Interviewer: This site mixes greasy helical side chains with acidic ones, so a binder has to cover hydrocarbon without stranding charges. The target is an acyl carrier protein from Streptosporangiaceae, possibly a single domain of it: MNTAVHPKIAAILRRIGQLPESTEITPGQKLQDDLGIDSLKLIDVVVNVEEELGVVLDDEDIHGFGTVGDIDRYVAGLTGS

The starting nanobody, numbered sequentially along its chain, is: QVQLQESGGGLVQAGGSLRLSCAKSGRSYRVLTMGWFRQAPGKEREFVAAIDGYFGGTNYADSVKGRFTILRDKGMNTAYLQMNSLEPEDTAVYYCAALMVSRTTMEVDLFWGQGTQVTVSS

Predicted complex (target, then binder):
Amino acid sequence: MNTAVHPKIAAILRRIGQLPESTEITPGQKLQDDLGIDSLKLIDVVVNVEEELGVVLDDEDIHGFGTVGDIDRYVAGLTGS
Amino acid sequence: QVQLQESGGGLVQAGGSLRLSCAKSGRSYRVLTMGWFRQAPGKEREFVAAIDGYFGGTNYADSVKGRFTILRDKGMNTAYLQMNSLEPEDTAVYYCAALMVSRTTMEVDLFWGQGTQVTVSS
């Protein structure tokens, strides 16, 4: 079972969600309902992911993100990591 | 640049239906919210409906609840307003509006379409 989220993605989510540094970030967590990531915060997450990981996320695919795992898996597909 | 292009307006009998569309063009902004306002002659522009760009939450004016449905495509490039059970009071110019975030500055701006006339005859 893959419970690890890319460390940079987890850090971005904690920072933007204003969550304690000790907060465990897992793939099953819901962005809005569990982490308090509203639409503006999600855009901020996307921008930070693009900058820190050197990727470009397709707007059409971002609209399908509901969980942490959706972001993590999508970015992993782009980077091969 | 970013443009909003509306379509689907026209003349319809009371009790009838219309579907409006609003297409966003350009890549410099991300859609946060897209929606519809309307303005009847001599009245202020009033909110009709909006849909959230990412999580799909919808909001409607009380006067249209149960009759109008706002929809979007997957990529939030197009929003639709399905208008059922139309009444003469729904006669207005309908404007698409989108609250968008700049990709480069994170600046939030409000954009408007040109408007499309909806006329409901009795």

Designer: Every structure and outcome here comes from prediction, not from an assay. Each mutant is compared with the template, the best design so far.

Interviewer: What does V31P/Y54R/F55L/V101W do to the binder?

Designer: In CDR2, Y54 covers target S39, L42, I43, I62 and H63, while F55 lies against L31, Q32, D38, S39 and L42. V101 in CDR3 meets I43, and V31 has no steady partner. The mutant is predicted to bind far worse, with no reliable placement. Losing both rings is a plausible cause, though no change is isolated.

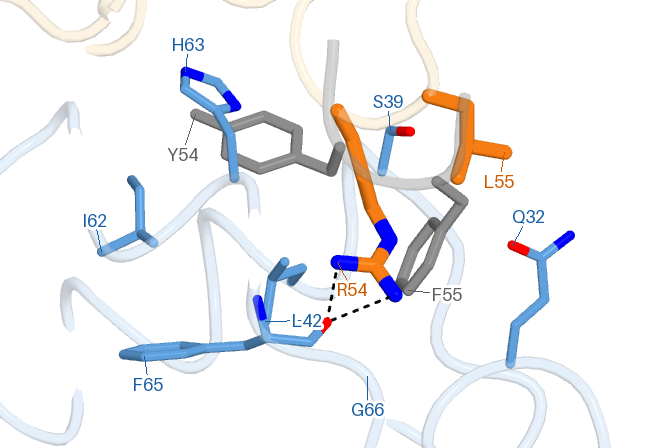
Y54R and F55L near target S39, L42 and I62, with old side chains gray, new ones orange and target residues blue. Throughout, dashed lines are the polar contacts of just the one model drawn; the discussion ignores those that don't recur across predictions.

Interviewer: And R30Y/M34I/G57S/E107P?

Designer: Only R30, in CDR1, has steady contacts, touching target I43 and forming salt bridges with E50 and D59. The set is predicted to be neutral. Y30 rests on I43 and D59, binder Y54 hydrogen-bonds to D59, and binder R103 switches from D59 to E50, perhaps compensating.

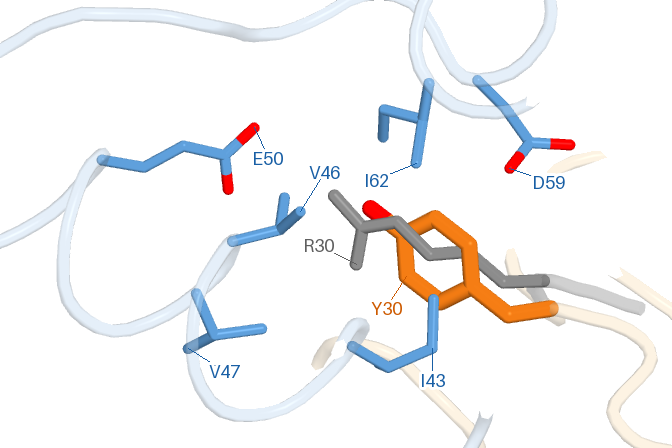
R30Y beside target I43, E50 and D59.

Interviewer: What about F55E alone?

Designer: It replaces the ring lying against target L31 and L42, and is computed to be highly unfavorable. No dependable complex emerges. A carboxylate probably suits neither those leucines nor the acidic D38.

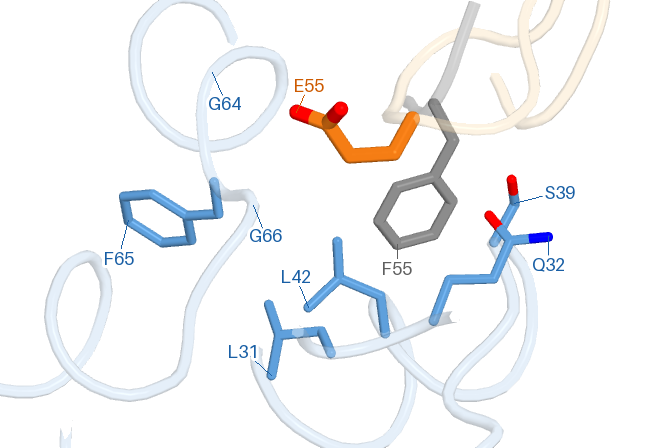
F55E near target L31, Q32 and L42.

Interviewer: And its neighbor, with Y54S?

Designer: That removes the ring spanning target L42, I43 and I62. The mutant is expected to be a weaker binder, and its placement is uncertain. Serine is presumably too small to cover this greasy patch.

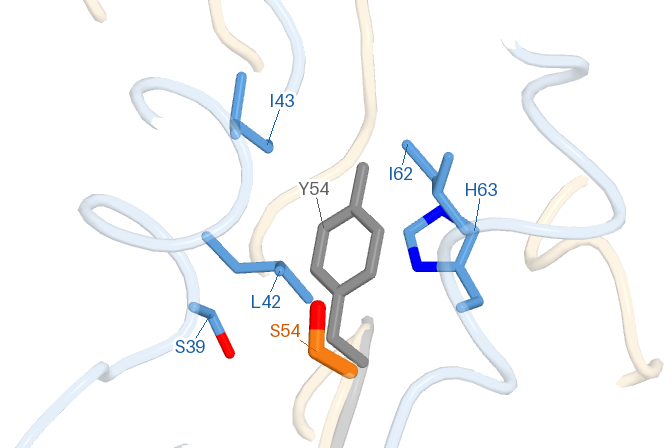
Y54S near target L42, I43 and I62.

Interviewer: How does Y54F/D109Y fare?

Designer: The same ring loses only its hydroxyl, and D109 in CDR3 has no steady contact. This pair is predicted to bind better and becomes the template. F54 keeps all the tyrosine's partners, while Y109 finds none. A less polar ring may suit the patch, but either change could be responsible.

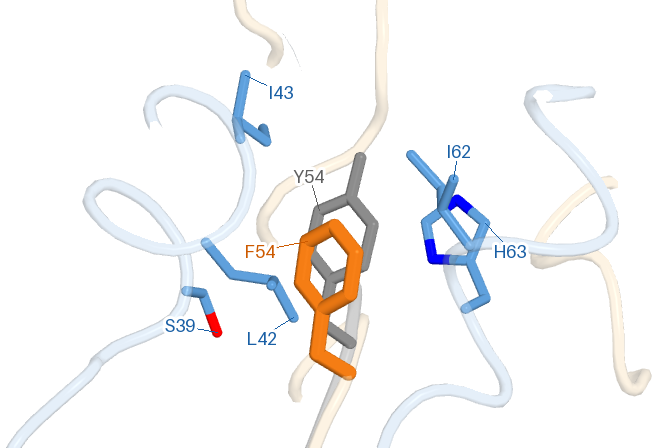
Y54F among target S39, L42, I43, I62 and H63.

Interviewer: What happens with F55D/R103N?

Designer: F55 covers target L31, Q32, D38 and L42, and R103 in CDR3 pairs with D59. Together the changes are predicted to be deleterious. D55 has no lasting contact and N103 only grazes V47, so lost packing and lost charge pairing may both matter.

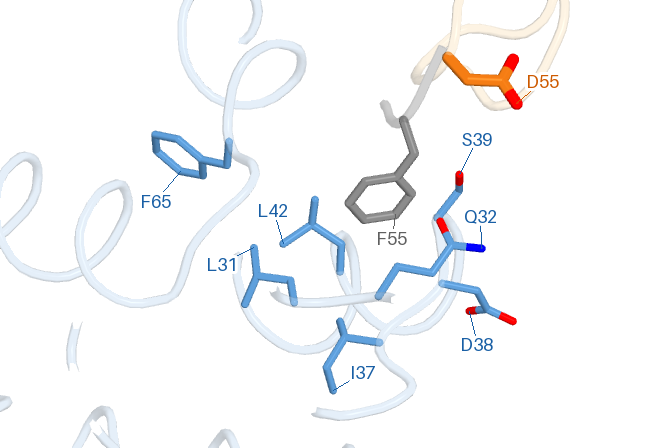
F55D near target L31, D38 and L42.

Interviewer: And R30F?

Designer: The arginine touches target I43 and bridges E50 and D59. Its replacement is computed to be favorable and is carried forward. F30 nestles against I43, V46, V47 and I62. Binder R103 now pairs with both acids and hydrogen-bonds to the L57 backbone, and framework N77 meets E60. The ring seems to add hydrophobic burial while R103 satisfies the charges.

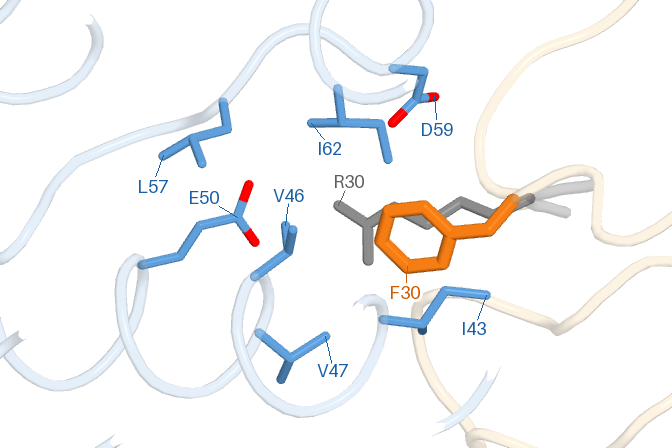
R30F among target I43, V46, V47, E50 and I62.

Interviewer: What about Y29T/F30W/G53W/V101S?

Designer: Y29 brushes target D59, F30 holds those hydrophobic contacts, the G53 backbone hydrogen-bonds to H63, and V101 meets I43. A much weaker binder is expected. W30 still makes contact and hydrogen-bonds to D59, but W53 loses the backbone bond, S101 hardly reaches I43, and framework M76 and N77 let go. Bulk at 53 may displace the loop, though that is not isolated.

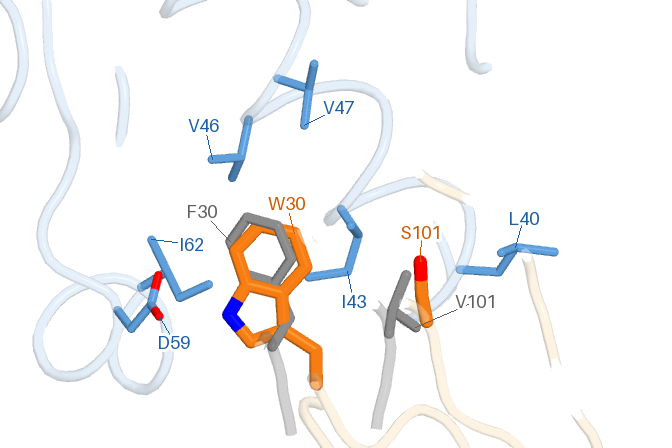
F30W and V101S near target L40, I43, V47 and D59.

Interviewer: And F55N/R103Y?

Designer: These replace the ring on target L31 and L42 and the arginine holding E50, D59 and the L57 backbone. The pair is predicted to be strongly deleterious, without a trustworthy pose. Asparagine likely covers the leucines poorly, and tyrosine cannot form salt bridges.

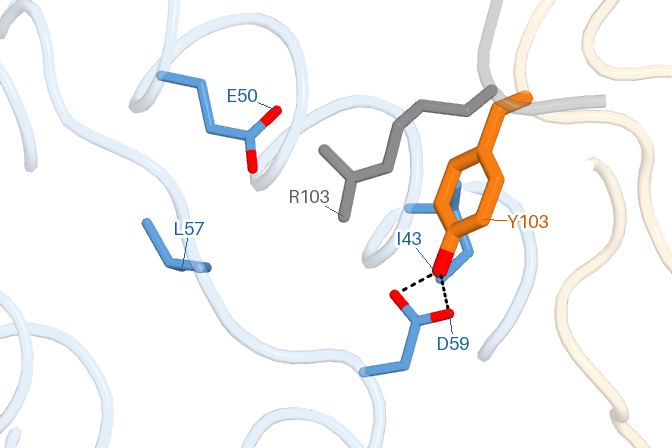
R103Y near target E50, L57 and D59.

Interviewer: How does L32R do?

Designer: L32 in CDR1 sits against target S39, L40 and I43. The mutant is predicted to bind worse. R32 only skims the same residues, suggesting that a long, charged side chain fits this largely nonpolar spot less well.

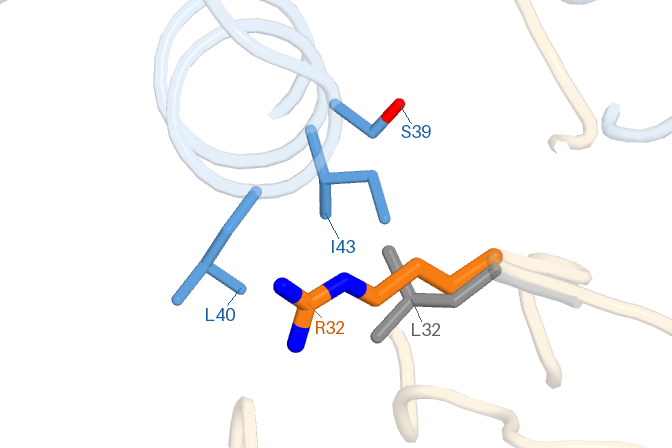
L32R beside target S39, L40 and I43.

Interviewer: And V108R?

Designer: V108 in CDR3 has no steady partner. The change is predicted to be neutral, so the template stays. R108 just brushes target L40, probably too peripheral a contact to matter.

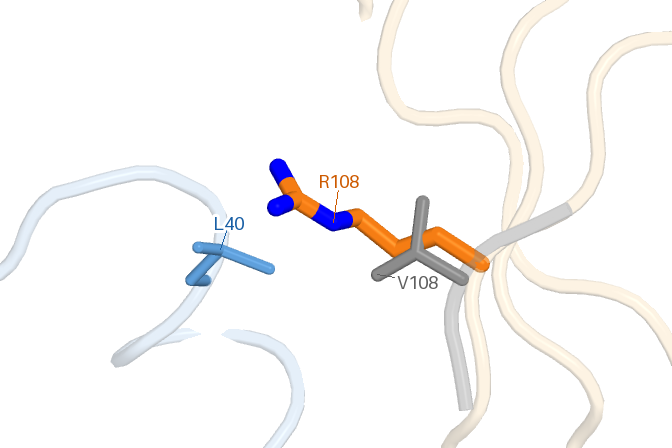
V108R beside target L40.

Interviewer: What does S28G/F30R/T33A/L99D do?

Designer: F30 lies against target I43, V46, V47 and I62, S28 grazes D59, and the other two make no steady contact. The combination is expected to be a stronger binder and becomes the template. The restored R30 bridges E50 and D59, hydrogen-bonds to the L57 backbone and lies against I62, while R103 keeps both salt bridges.

Interviewer: How does that square with R30F?

Designer: The contacts don't fully explain it. G28, A33 and D99 have no steady partners but might reshape the loops to seat arginine differently. The credit belongs to the set.

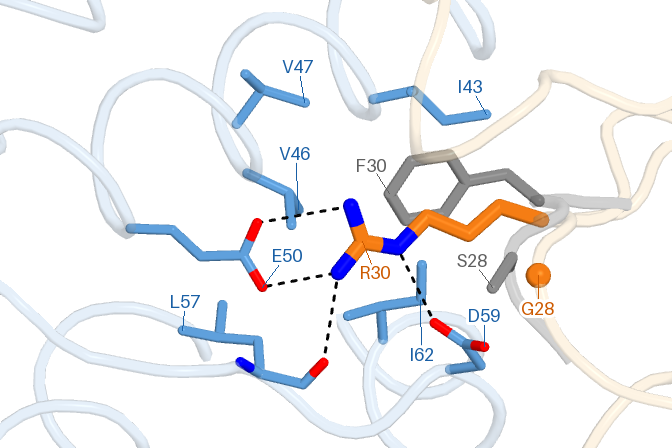
F30R and S28G near target E50, L57, D59 and I62.

Interviewer: What about F54Y/R103E?

Designer: F54 covers the patch around target L42 and I62, and R103 bridges E50 and D59. The result is computed to be very unfavorable. Y54 keeps the ring's contacts and adds a hydrogen bond to D59, whereas E103 disengages. Since tyrosine was tolerated earlier, placing an acid near two acids is the likelier problem.

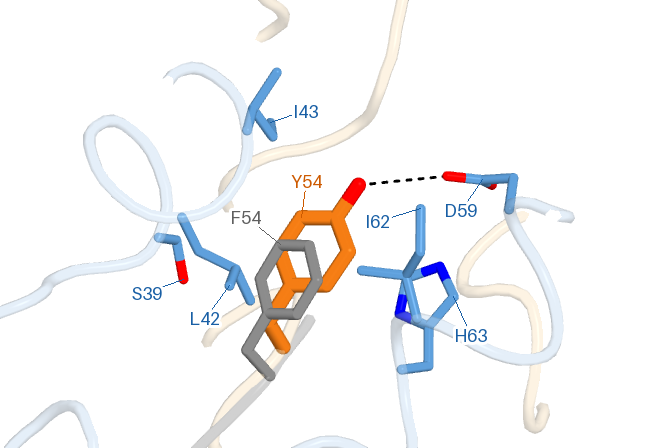
F54Y near target L42, I43, D59 and I62.

Interviewer: And F55Y/R103H/M106Y/V108M?

Designer: F55 rests on target L31, Q32, D38 and L42, R103 holds the acids, M106 meets V47, and V108 skims L40. Binding is predicted to be far worse, with no clear pose. Histidine, shorter and mostly uncharged, is probably a poor substitute for arginine, but the other changes may contribute.

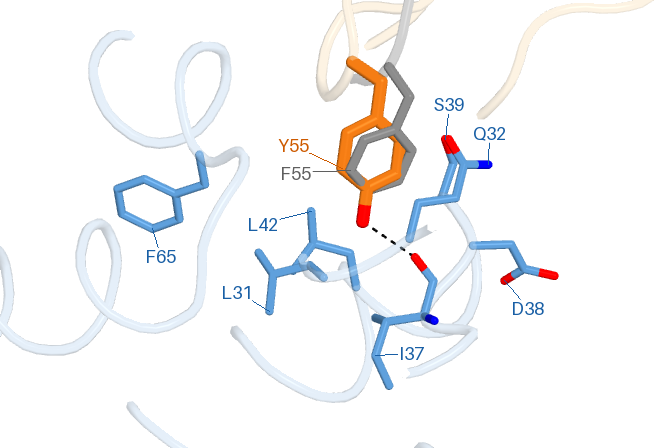
F55Y near target L31, Q32, D38 and L42.

Interviewer: How about Y29W/F54R?

Designer: Y29 lightly touches target D59, and F54 spans L42, I43 and I62. This mutant is expected to be a far weaker binder and cannot be placed reliably. Burying a charge on that patch is likely costly, although W29 is not tested separately.

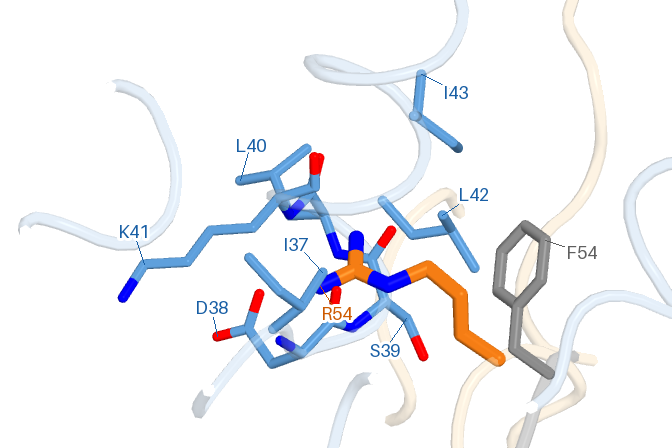
F54R, laid onto the earlier design's pose, near target S39, L42 and I43.

Interviewer: And D52H/F54V?

Designer: D52 in CDR2 hydrogen-bonds to target S39, which the F54 ring also touches. The changes are predicted to be severely deleterious, leaving the binding mode unresolved. Valine may be too short despite being hydrophobic, and histidine may disrupt the hydrogen bond.

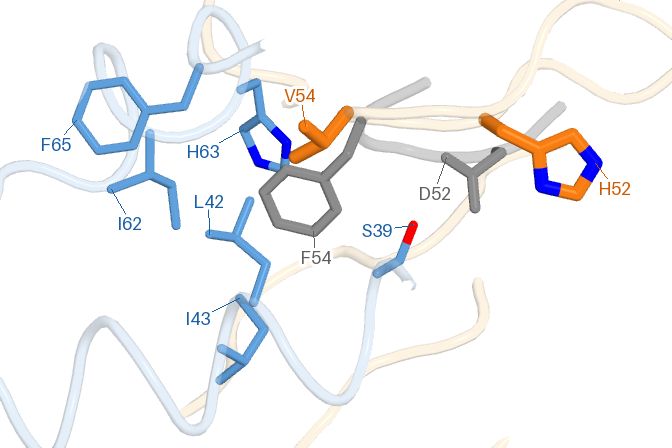
F54V and D52H near target S39, L42 and I62.

Interviewer: What happens with G53S/V108I?

Designer: The G53 backbone bonds to target H63, and V108 grazes L40. The mutant is predicted to bind much worse. Yet S53 keeps the bond, I108 settles against L40, and only binder R30's bond to the L57 backbone disappears. The contacts don't explain so large a drop; the loop may need glycine's flexibility.

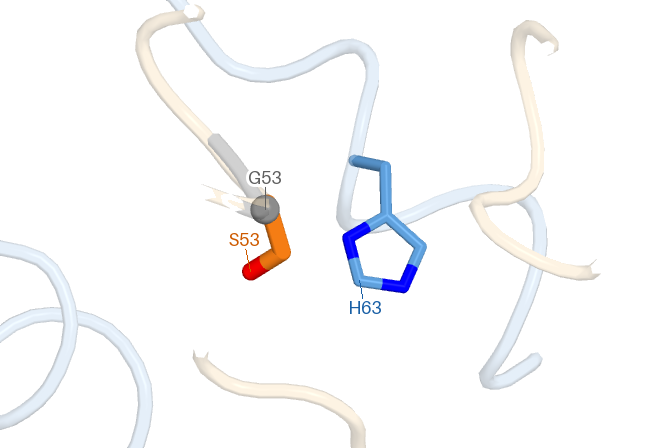
G53S beside target H63.

Interviewer: And R30E/V31L/D52T/F55Y?

Designer: R30 pairs with target E50 and D59, V31 brushes I43 and H63, D52 bonds to S39, and F55 covers L31 and L42. The set is computed to be strongly unfavorable, with no credible pose. Repulsion between E30 and the acids is one plausible cause among several.

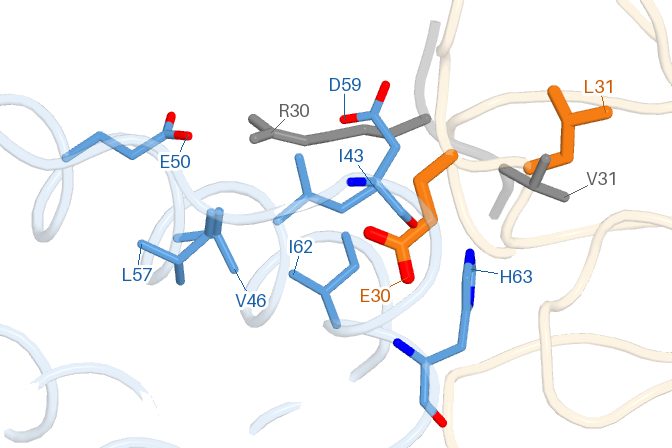
R30E and V31L, laid onto the earlier design's pose, near target I43, E50, D59 and H63.

Interviewer: Which design comes out best overall?

Designer: The one carrying S28G/T33A/Y54F/L99D/D109Y relative to the start. It is predicted to bind far better, with a confidently modelled interface: QVQLQESGGGLVQAGGSLRLSCAKSGRGYRVLAMGWFRQAPGKEREFVAAIDGFFGGTNYADSVKGRFTILRDKGMNTAYLQMNSLEPEDTAVYYCAADMVSRTTMEVYLFWGQGTQVTVSS

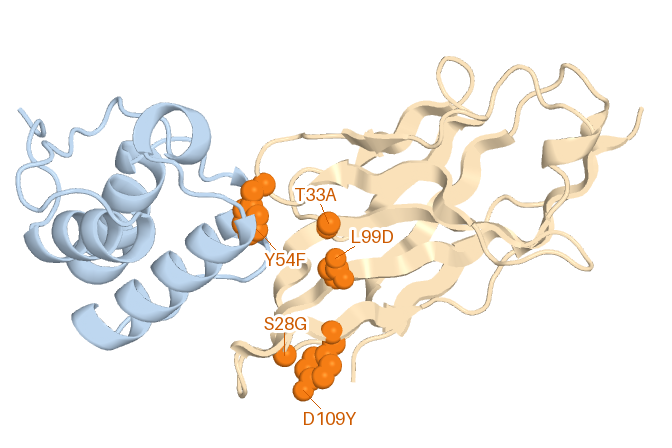
The final complex, with the target pale blue, the binder pale orange and side chains that differ from the start as orange spheres.

Interviewer: So what does this target want from a binder?

Designer: The predictions favor phenylalanine at binder 54, over target L42, I43 and I62, and at 55, against L31 and L42. Tyrosine is workable at 54. Binder L32 and V101 add nonpolar cover around I43, while D52 and the G53 backbone hydrogen-bond to S39 and H63. Arginine at 103 answers the acids E50 and D59. Position 30 can join it as arginine or use phenylalanine to reach V46 and V47, depending on the surrounding sequence.

The predictions argue against small or charged residues at 54 and 55, and against arginine at 32. On evidence from combined changes only, they also discourage acids at 30 or 103 and any replacement of G53.